Target, the Pseudoclavibacter peroxiredoxin (alkyl hydroperoxide reductase subunit C): MSEFAPPLESISLVDHRGGMRVVAGPAASARLLVFVPGAFTPVCADEVRELVELVDSARNTGRSSALAPGFEVFVVATDSAATLRAWLHDLGADGVLTGCSDFWPHGRAARAYGAFDEGSGAATRRTFLLRADGSYRLVASAHPGEARVRADHAAALHLLAEGL

Starting binder, an 85-residue minibinder: SEAEVRKEIIELLASDIDEEIVEKRFKELLKRKNLPNSEEFKFLYSKYLNFVEYLKKEKKKYSPEEKRKKAKKYLEHALKKYKKQ

The target site combined loop residues (Ala39, Phe40, Thr41, Asp79, Ser80, Phe103, Trp104) with helical ones (Pro42, Ala82, Thr83, Ala86, Asp90). The binder lay across it mainly through helix 3, with further contacts from helix 4 and the C-terminus. Every structure and binding outcome here came from prediction, and nothing was measured. Each candidate carried substitutions in the binder and was compared with the parent, the best design at that point.

The first candidate, p.Lys57Ile/p.Lys84Asp, was predicted to improve binding greatly. On helix 3, Lys57 had rested against target Trp104, whereas the branched, nonpolar isoleucine reached both Trp104 and Phe103. On helix 4, position 84 lost its backbone hydrogen bond to target Gly145, and several binder contacts around target Thr41 and Pro42 also went. Covering the aromatic pair may have helped, but neither substitution was tested alone. Both were carried forward.

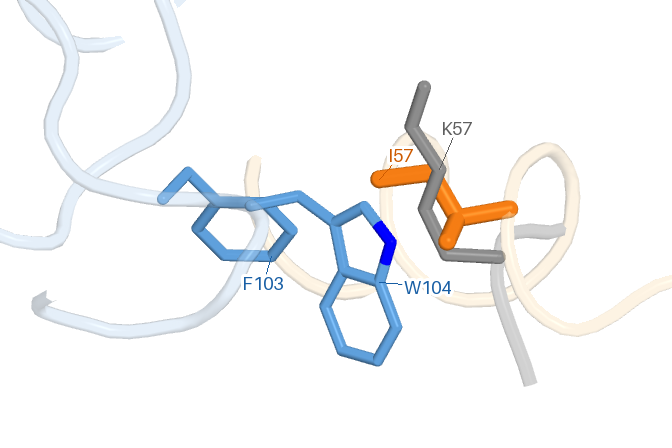
The p.Lys57Ile substitution beside target Phe103 and Trp104, with the old side chain gray, the new one orange and target residues blue. Only one of the repeated predictions is pictured each time, with dashes for its possible hydrogen bonds; a bond that most other predictions lack is treated as absent in the text.

The p.Tyr54Met/p.Gln85Phe candidate was expected to bind less tightly than the parent. Met54 lay against target Phe103, as the tyrosine had. Terminal Gln85 had only grazed target Pro42, while Phe85 settled on Pro37 and Thr41, and binder Phe43 and Tyr82 regained contacts nearby. These gains did not explain the decline, though flexible methionine may have been a poorer partner for Phe103 than a ring. The parent stayed.

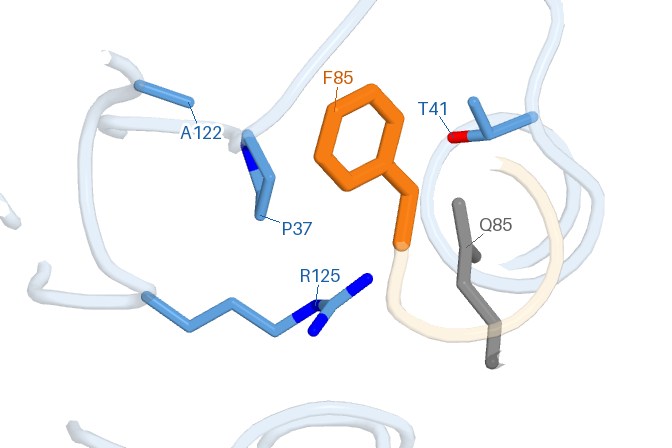
The p.Gln85Phe substitution with target Pro37, Thr41, Ala122 and Arg125, the old binder laid onto the new pose.

For p.Glu2Arg/p.Asn34Pro/p.Ala78Asn, predicted affinity was severely compromised. These positions, in helix 1, a loop and helix 4, had no steady target contact before or after, yet binder Tyr54 lost its contact with target Phe103. Proline restricts the backbone and asparagine favors helices less than alanine, so a disturbed fold was one possible cause. The candidate was dropped.

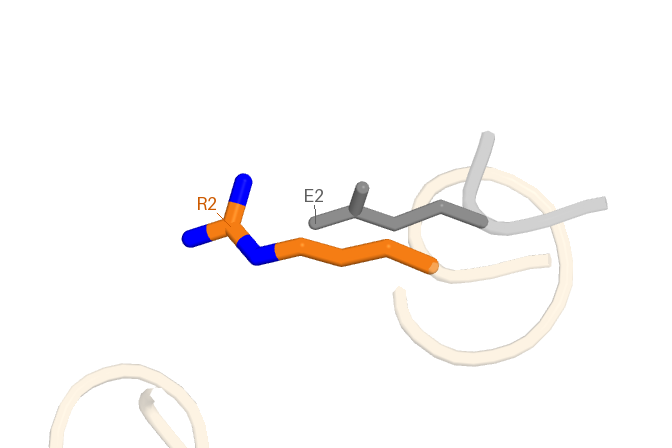
The p.Glu2Arg substitution, with no target residue close enough to draw.

Modeling suggested that p.Phe43Met/p.Glu53His loosened binding sharply. In the parent's helix 3, Phe43 had packed against target Phe40, and Glu53 against target Ser80 and Phe103. The candidate could not be placed reliably, so its contacts were unknown. Losing a ring at one position, or a flexible acidic side chain at the other, could have been responsible. Neither change was kept.

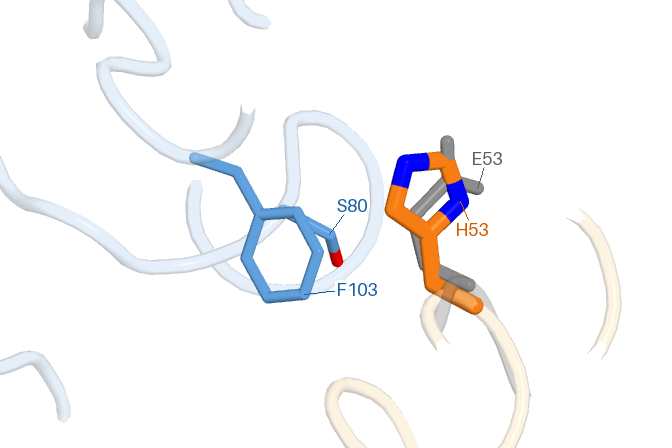
The p.Glu53His substitution with target Ser80 and Phe103.

The p.Lys42Tyr/p.Glu53Pro/p.Tyr54Phe candidate, modeled with the target, appeared a much weaker binder and was discarded. Its position on the target was uncertain. Binder Lys42 had lain against target Phe40 and formed a salt bridge with Asp90, which neutral tyrosine could not reproduce. Pro53 risked kinking helix 3 where it faced target Ser80 and Phe103, and Phe54 removed the hydroxyl from another partner of Phe103.

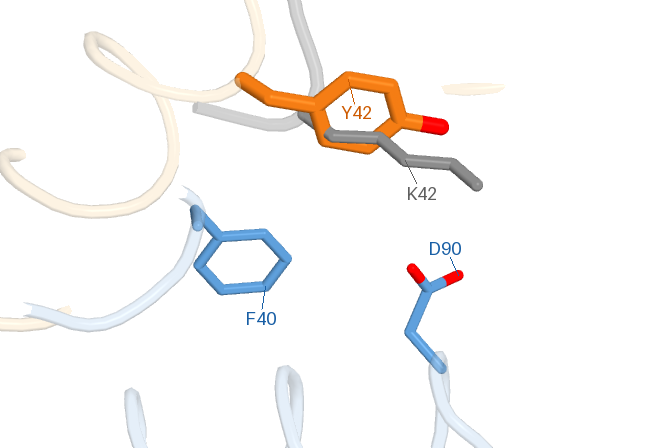
The p.Lys42Tyr substitution with target Phe40 and Asp90.

Introducing p.Leu49Val/p.Glu53His/p.Tyr54Ile greatly weakened predicted binding, and the parent stood. No dependable pose emerged. Binder Leu49 had touched target Thr83, while Glu53 and Tyr54 had both met Phe103. Valine and isoleucine branch close to the backbone and may have lacked the necessary reach, although His53 had also appeared in an earlier candidate with no reliable pose.

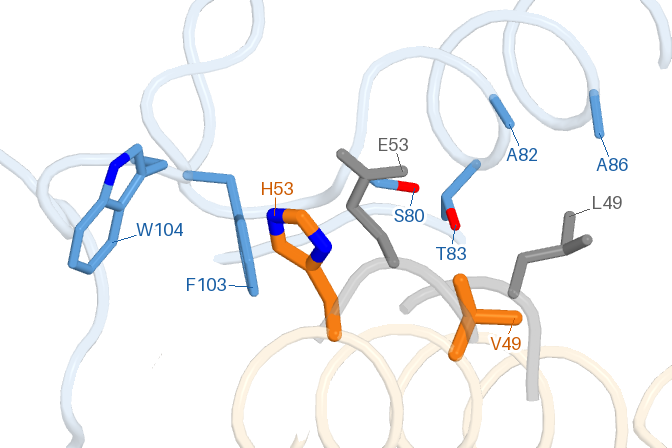
The p.Glu53His and p.Leu49Val substitutions with target Ser80, Ala82, Thr83, Ala86, Phe103 and Trp104.

The pair p.Ser46Ala/p.Tyr82Phe left predicted binding about where it was. On helix 3, Ala46 kept serine's packing against target Phe40 and its hydrogen bond to Thr83, which used the binder's backbone. Phe82 brushed target Phe40 much as tyrosine had, and also Pro42. Neither hydroxyl seemed necessary here, and the parent was retained.

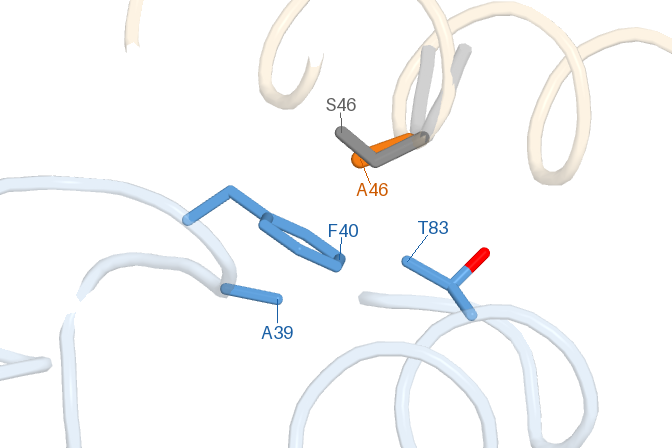
The p.Ser46Ala substitution with target Ala39, Phe40 and Thr83.

The p.Asn50Gln/p.Glu53Val/p.Ile57Phe candidate was expected to bind far less tightly than the parent and was set aside. Binder Asn50 had hydrogen-bonded to target Asp79, Ser80 and Thr83 while packing against Asp79 and Phe103. Glutamine's extra methylene could have misaligned that network, while Val53 shortened one partner of target Phe103 and Phe57 enlarged another. With no trustworthy pose, these possibilities could not be separated.

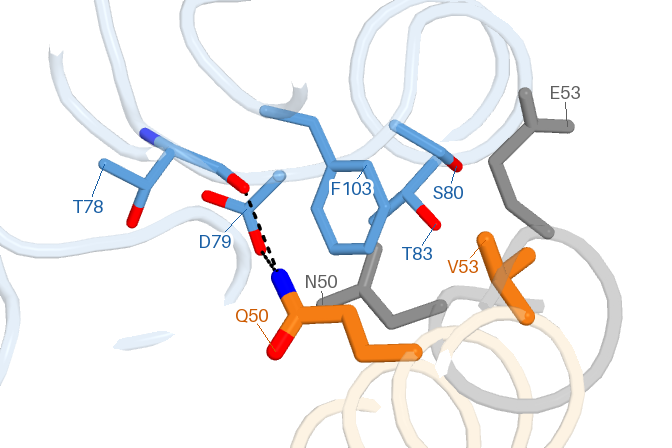
The p.Asn50Gln and p.Glu53Val substitutions with target Thr78, Asp79, Ser80, Thr83 and Phe103.

With p.Ser46Gly/p.Lys60Pro/p.Gln85Phe, predicted affinity was greatly improved. Gly46 gave up packing against target Phe40 but kept the backbone hydrogen bond to Thr83. Loop position 60 stayed clear of the target. Phe85 packed against target Thr41, and binder Phe43 and Tyr82 regained Thr41 and Pro42, respectively. Glycine may have allowed a closer approach, and proline may have stiffened the loop. Phe85 had already appeared in a weaker candidate, so it did not guarantee a gain. All three substitutions entered the new parent.

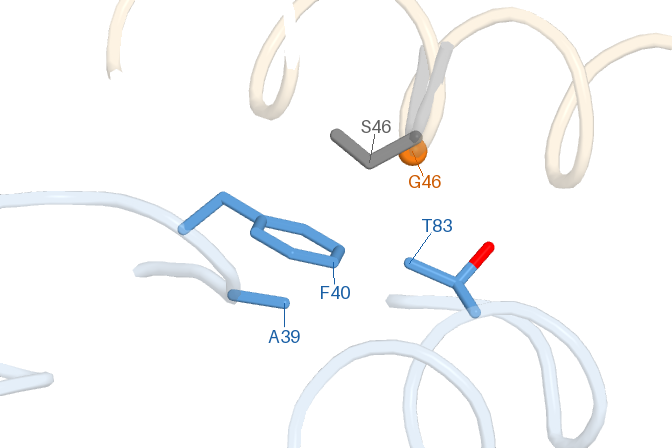
The p.Ser46Gly substitution with target Ala39, Phe40 and Thr83.

The modeled complex indicated that p.Tyr45Glu/p.Asn50Asp/p.Lys81His loosened binding considerably. Asp50 still hydrogen-bonded to target Ser80 and Thr83, but asparagine's bond to Asp79 gave way to two neighboring negative charges, a plausible cost. Glu45 lost tyrosine's slight touch on target Ala86, and binder Leu49 left Thr83. His81 newly reached target Gly119 and Ser120, and binder Lys47 formed a salt bridge with Asp79, evidently without compensating. The parent stayed.

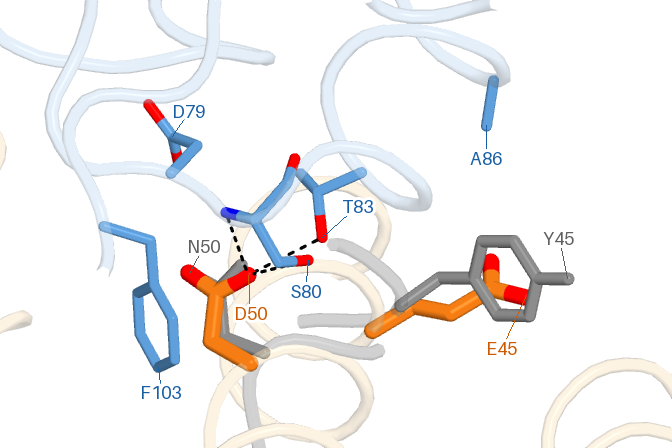
The p.Asn50Asp and p.Tyr45Glu substitutions with target Asp79, Ser80, Thr83, Ala86 and Phe103.

In the model, p.Lys42Arg/p.Phe43Trp/p.Glu58Met appeared a much weaker binder and was not kept. Arg42 preserved the salt bridge to target Asp90 but not lysine's packing against it. Trp43 held target Phe40 but lost Thr41, and binder Tyr82 left Pro42. Met58, like the glutamate, lay on target Trp104. The bulkier side chains at 42 and 43 may have fitted poorly around the target's Phe40 loop.

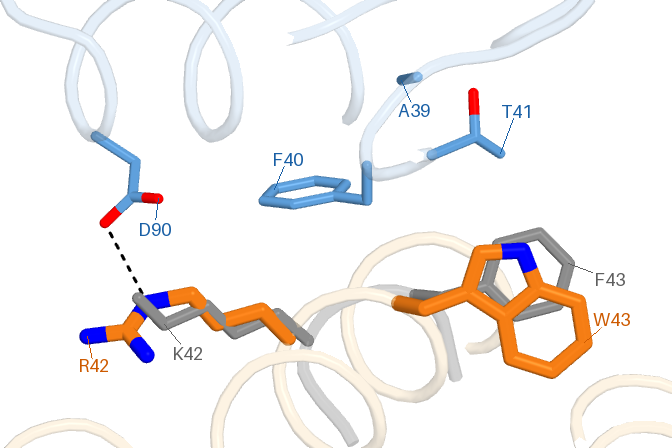
The p.Lys42Arg and p.Phe43Trp substitutions with target Ala39, Phe40, Thr41 and Asp90.

Making p.Ile57Glu/p.Asp84Lys left predicted binding essentially as it was, so the parent remained. Glu57 kept target Trp104 but lost Phe103, and neither residue at 84 steadily touched the target. Isoleucine's extra contact therefore seemed dispensable in this background, unless Lys84 offset its loss. That cautioned against crediting the first candidate's gain to hydrophobic packing alone.

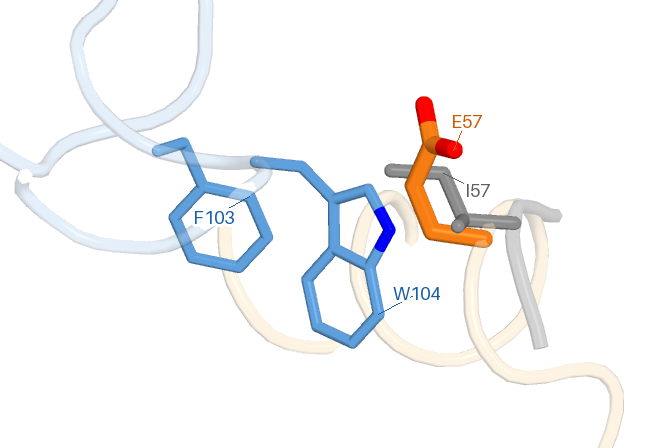
The p.Ile57Glu substitution with target Phe103 and Trp104.

The combination p.Lys42Arg/p.Glu58Phe/p.Tyr82Phe worsened predicted binding and was dropped. Arg42 again kept the salt bridge without packing against target Asp90, and Phe58 took over the contact with Trp104. Phe82 lost target Pro42, while binder Phe43 and Phe85 lost Phe40 and Thr41, respectively. Since Phe82 had been tolerated earlier, the decline may have reflected the other substitutions or the changed parent.

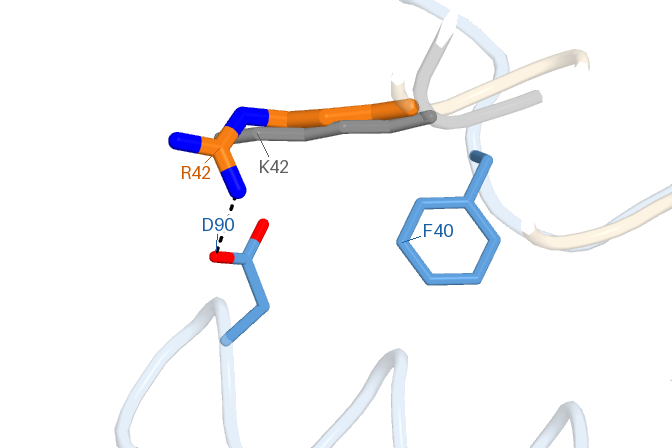
The p.Lys42Arg substitution with target Phe40 and Asp90.

The p.Gly46Ser/p.Leu49Val/p.Glu53Lys candidate was expected to bind far less tightly than the parent and went no further. No reliable placement was found. Ser46 restored a side chain beside target Thr83, Val49 shortened a leucine that had covered target Ala82 and Thr83, and Lys53 reversed the charge facing Ser80 and Phe103. Serine had supported a pose before, which cast more suspicion on the other two.

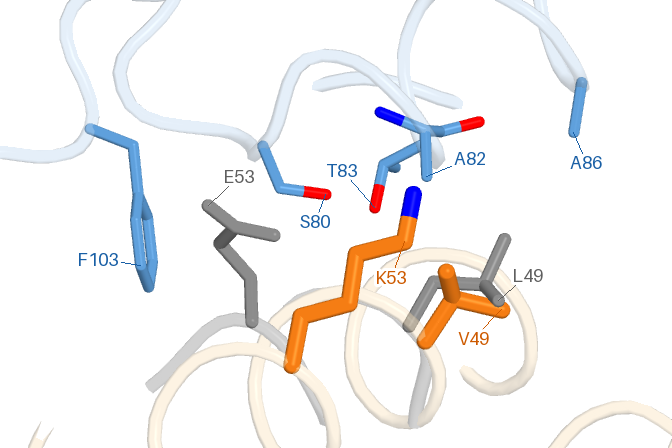
The p.Glu53Lys and p.Leu49Val substitutions with target Ser80, Ala82, Thr83, Ala86 and Phe103, the variant laid onto the earlier design's pose.

For p.Lys42Tyr/p.Phe43Gln, predicted affinity was heavily compromised. Tyr42 still lay on target Phe40 but lost the salt bridge to Asp90, and polar Gln43 only skimmed Phe40 and Thr41, where phenylalanine had packed. Losing charge pairing and aromatic packing together plausibly explained the result. The parent stayed.

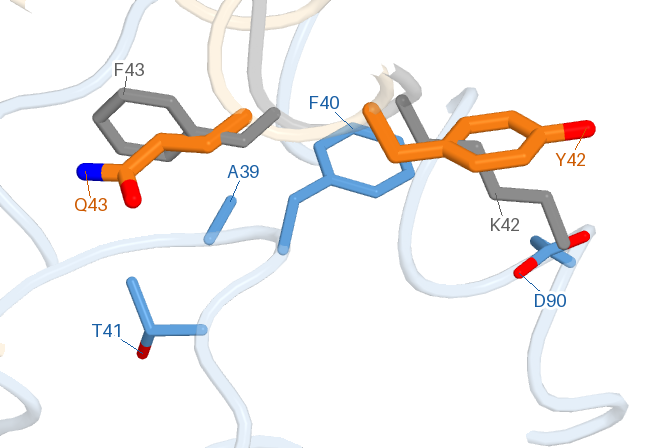
The p.Phe43Gln and p.Lys42Tyr substitutions with target Ala39, Phe40, Thr41 and Asp90.

The best design overall carried p.Ser46Gly/p.Lys57Ile/p.Lys60Pro/p.Lys84Asp/p.Gln85Phe. It had a confidently modeled interface and was predicted to bind far better than the start.

Final binder: SEAEVRKEIIELLASDIDEEIVEKRFKELLKRKNLPNSEEFKFLYGKYLNFVEYLKIEKPKYSPEEKRKKAKKYLEHALKKYKDF

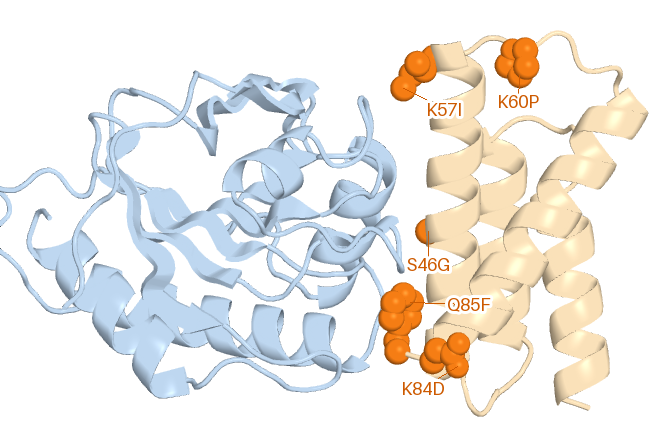
The whole final complex, with the target pale blue, the binder pale orange and side chains that differ from the start as orange spheres.

The predictions favored a binder anchored by helix 3, although substitutions always came in groups, leaving individual preferences as inferences. Around target Phe40, Thr41 and Asp90, they favored lysine at binder position 42 for packing and charge pairing, and phenylalanine at 43. At the center, they favored a small residue at 46, with its backbone bonded to target Thr83, leucine at 49, and the short, neutral amide of Asn50 against target Asp79, Ser80 and Thr83. Binder Glu53 and Tyr54 looked worth preserving near target Phe103, and every candidate replacing Glu53 lacked a reliable pose. Position 57 accepted isoleucine or glutamate against target Trp104, while binder Tyr82 and Phe85 supplied ring contacts to target Pro42 and Thr41. The predictions argued against an acid at 50, proline within helix 3, arginine or tyrosine at 42, larger or more polar residues at 43, and assuming that changes away from the interface are harmless.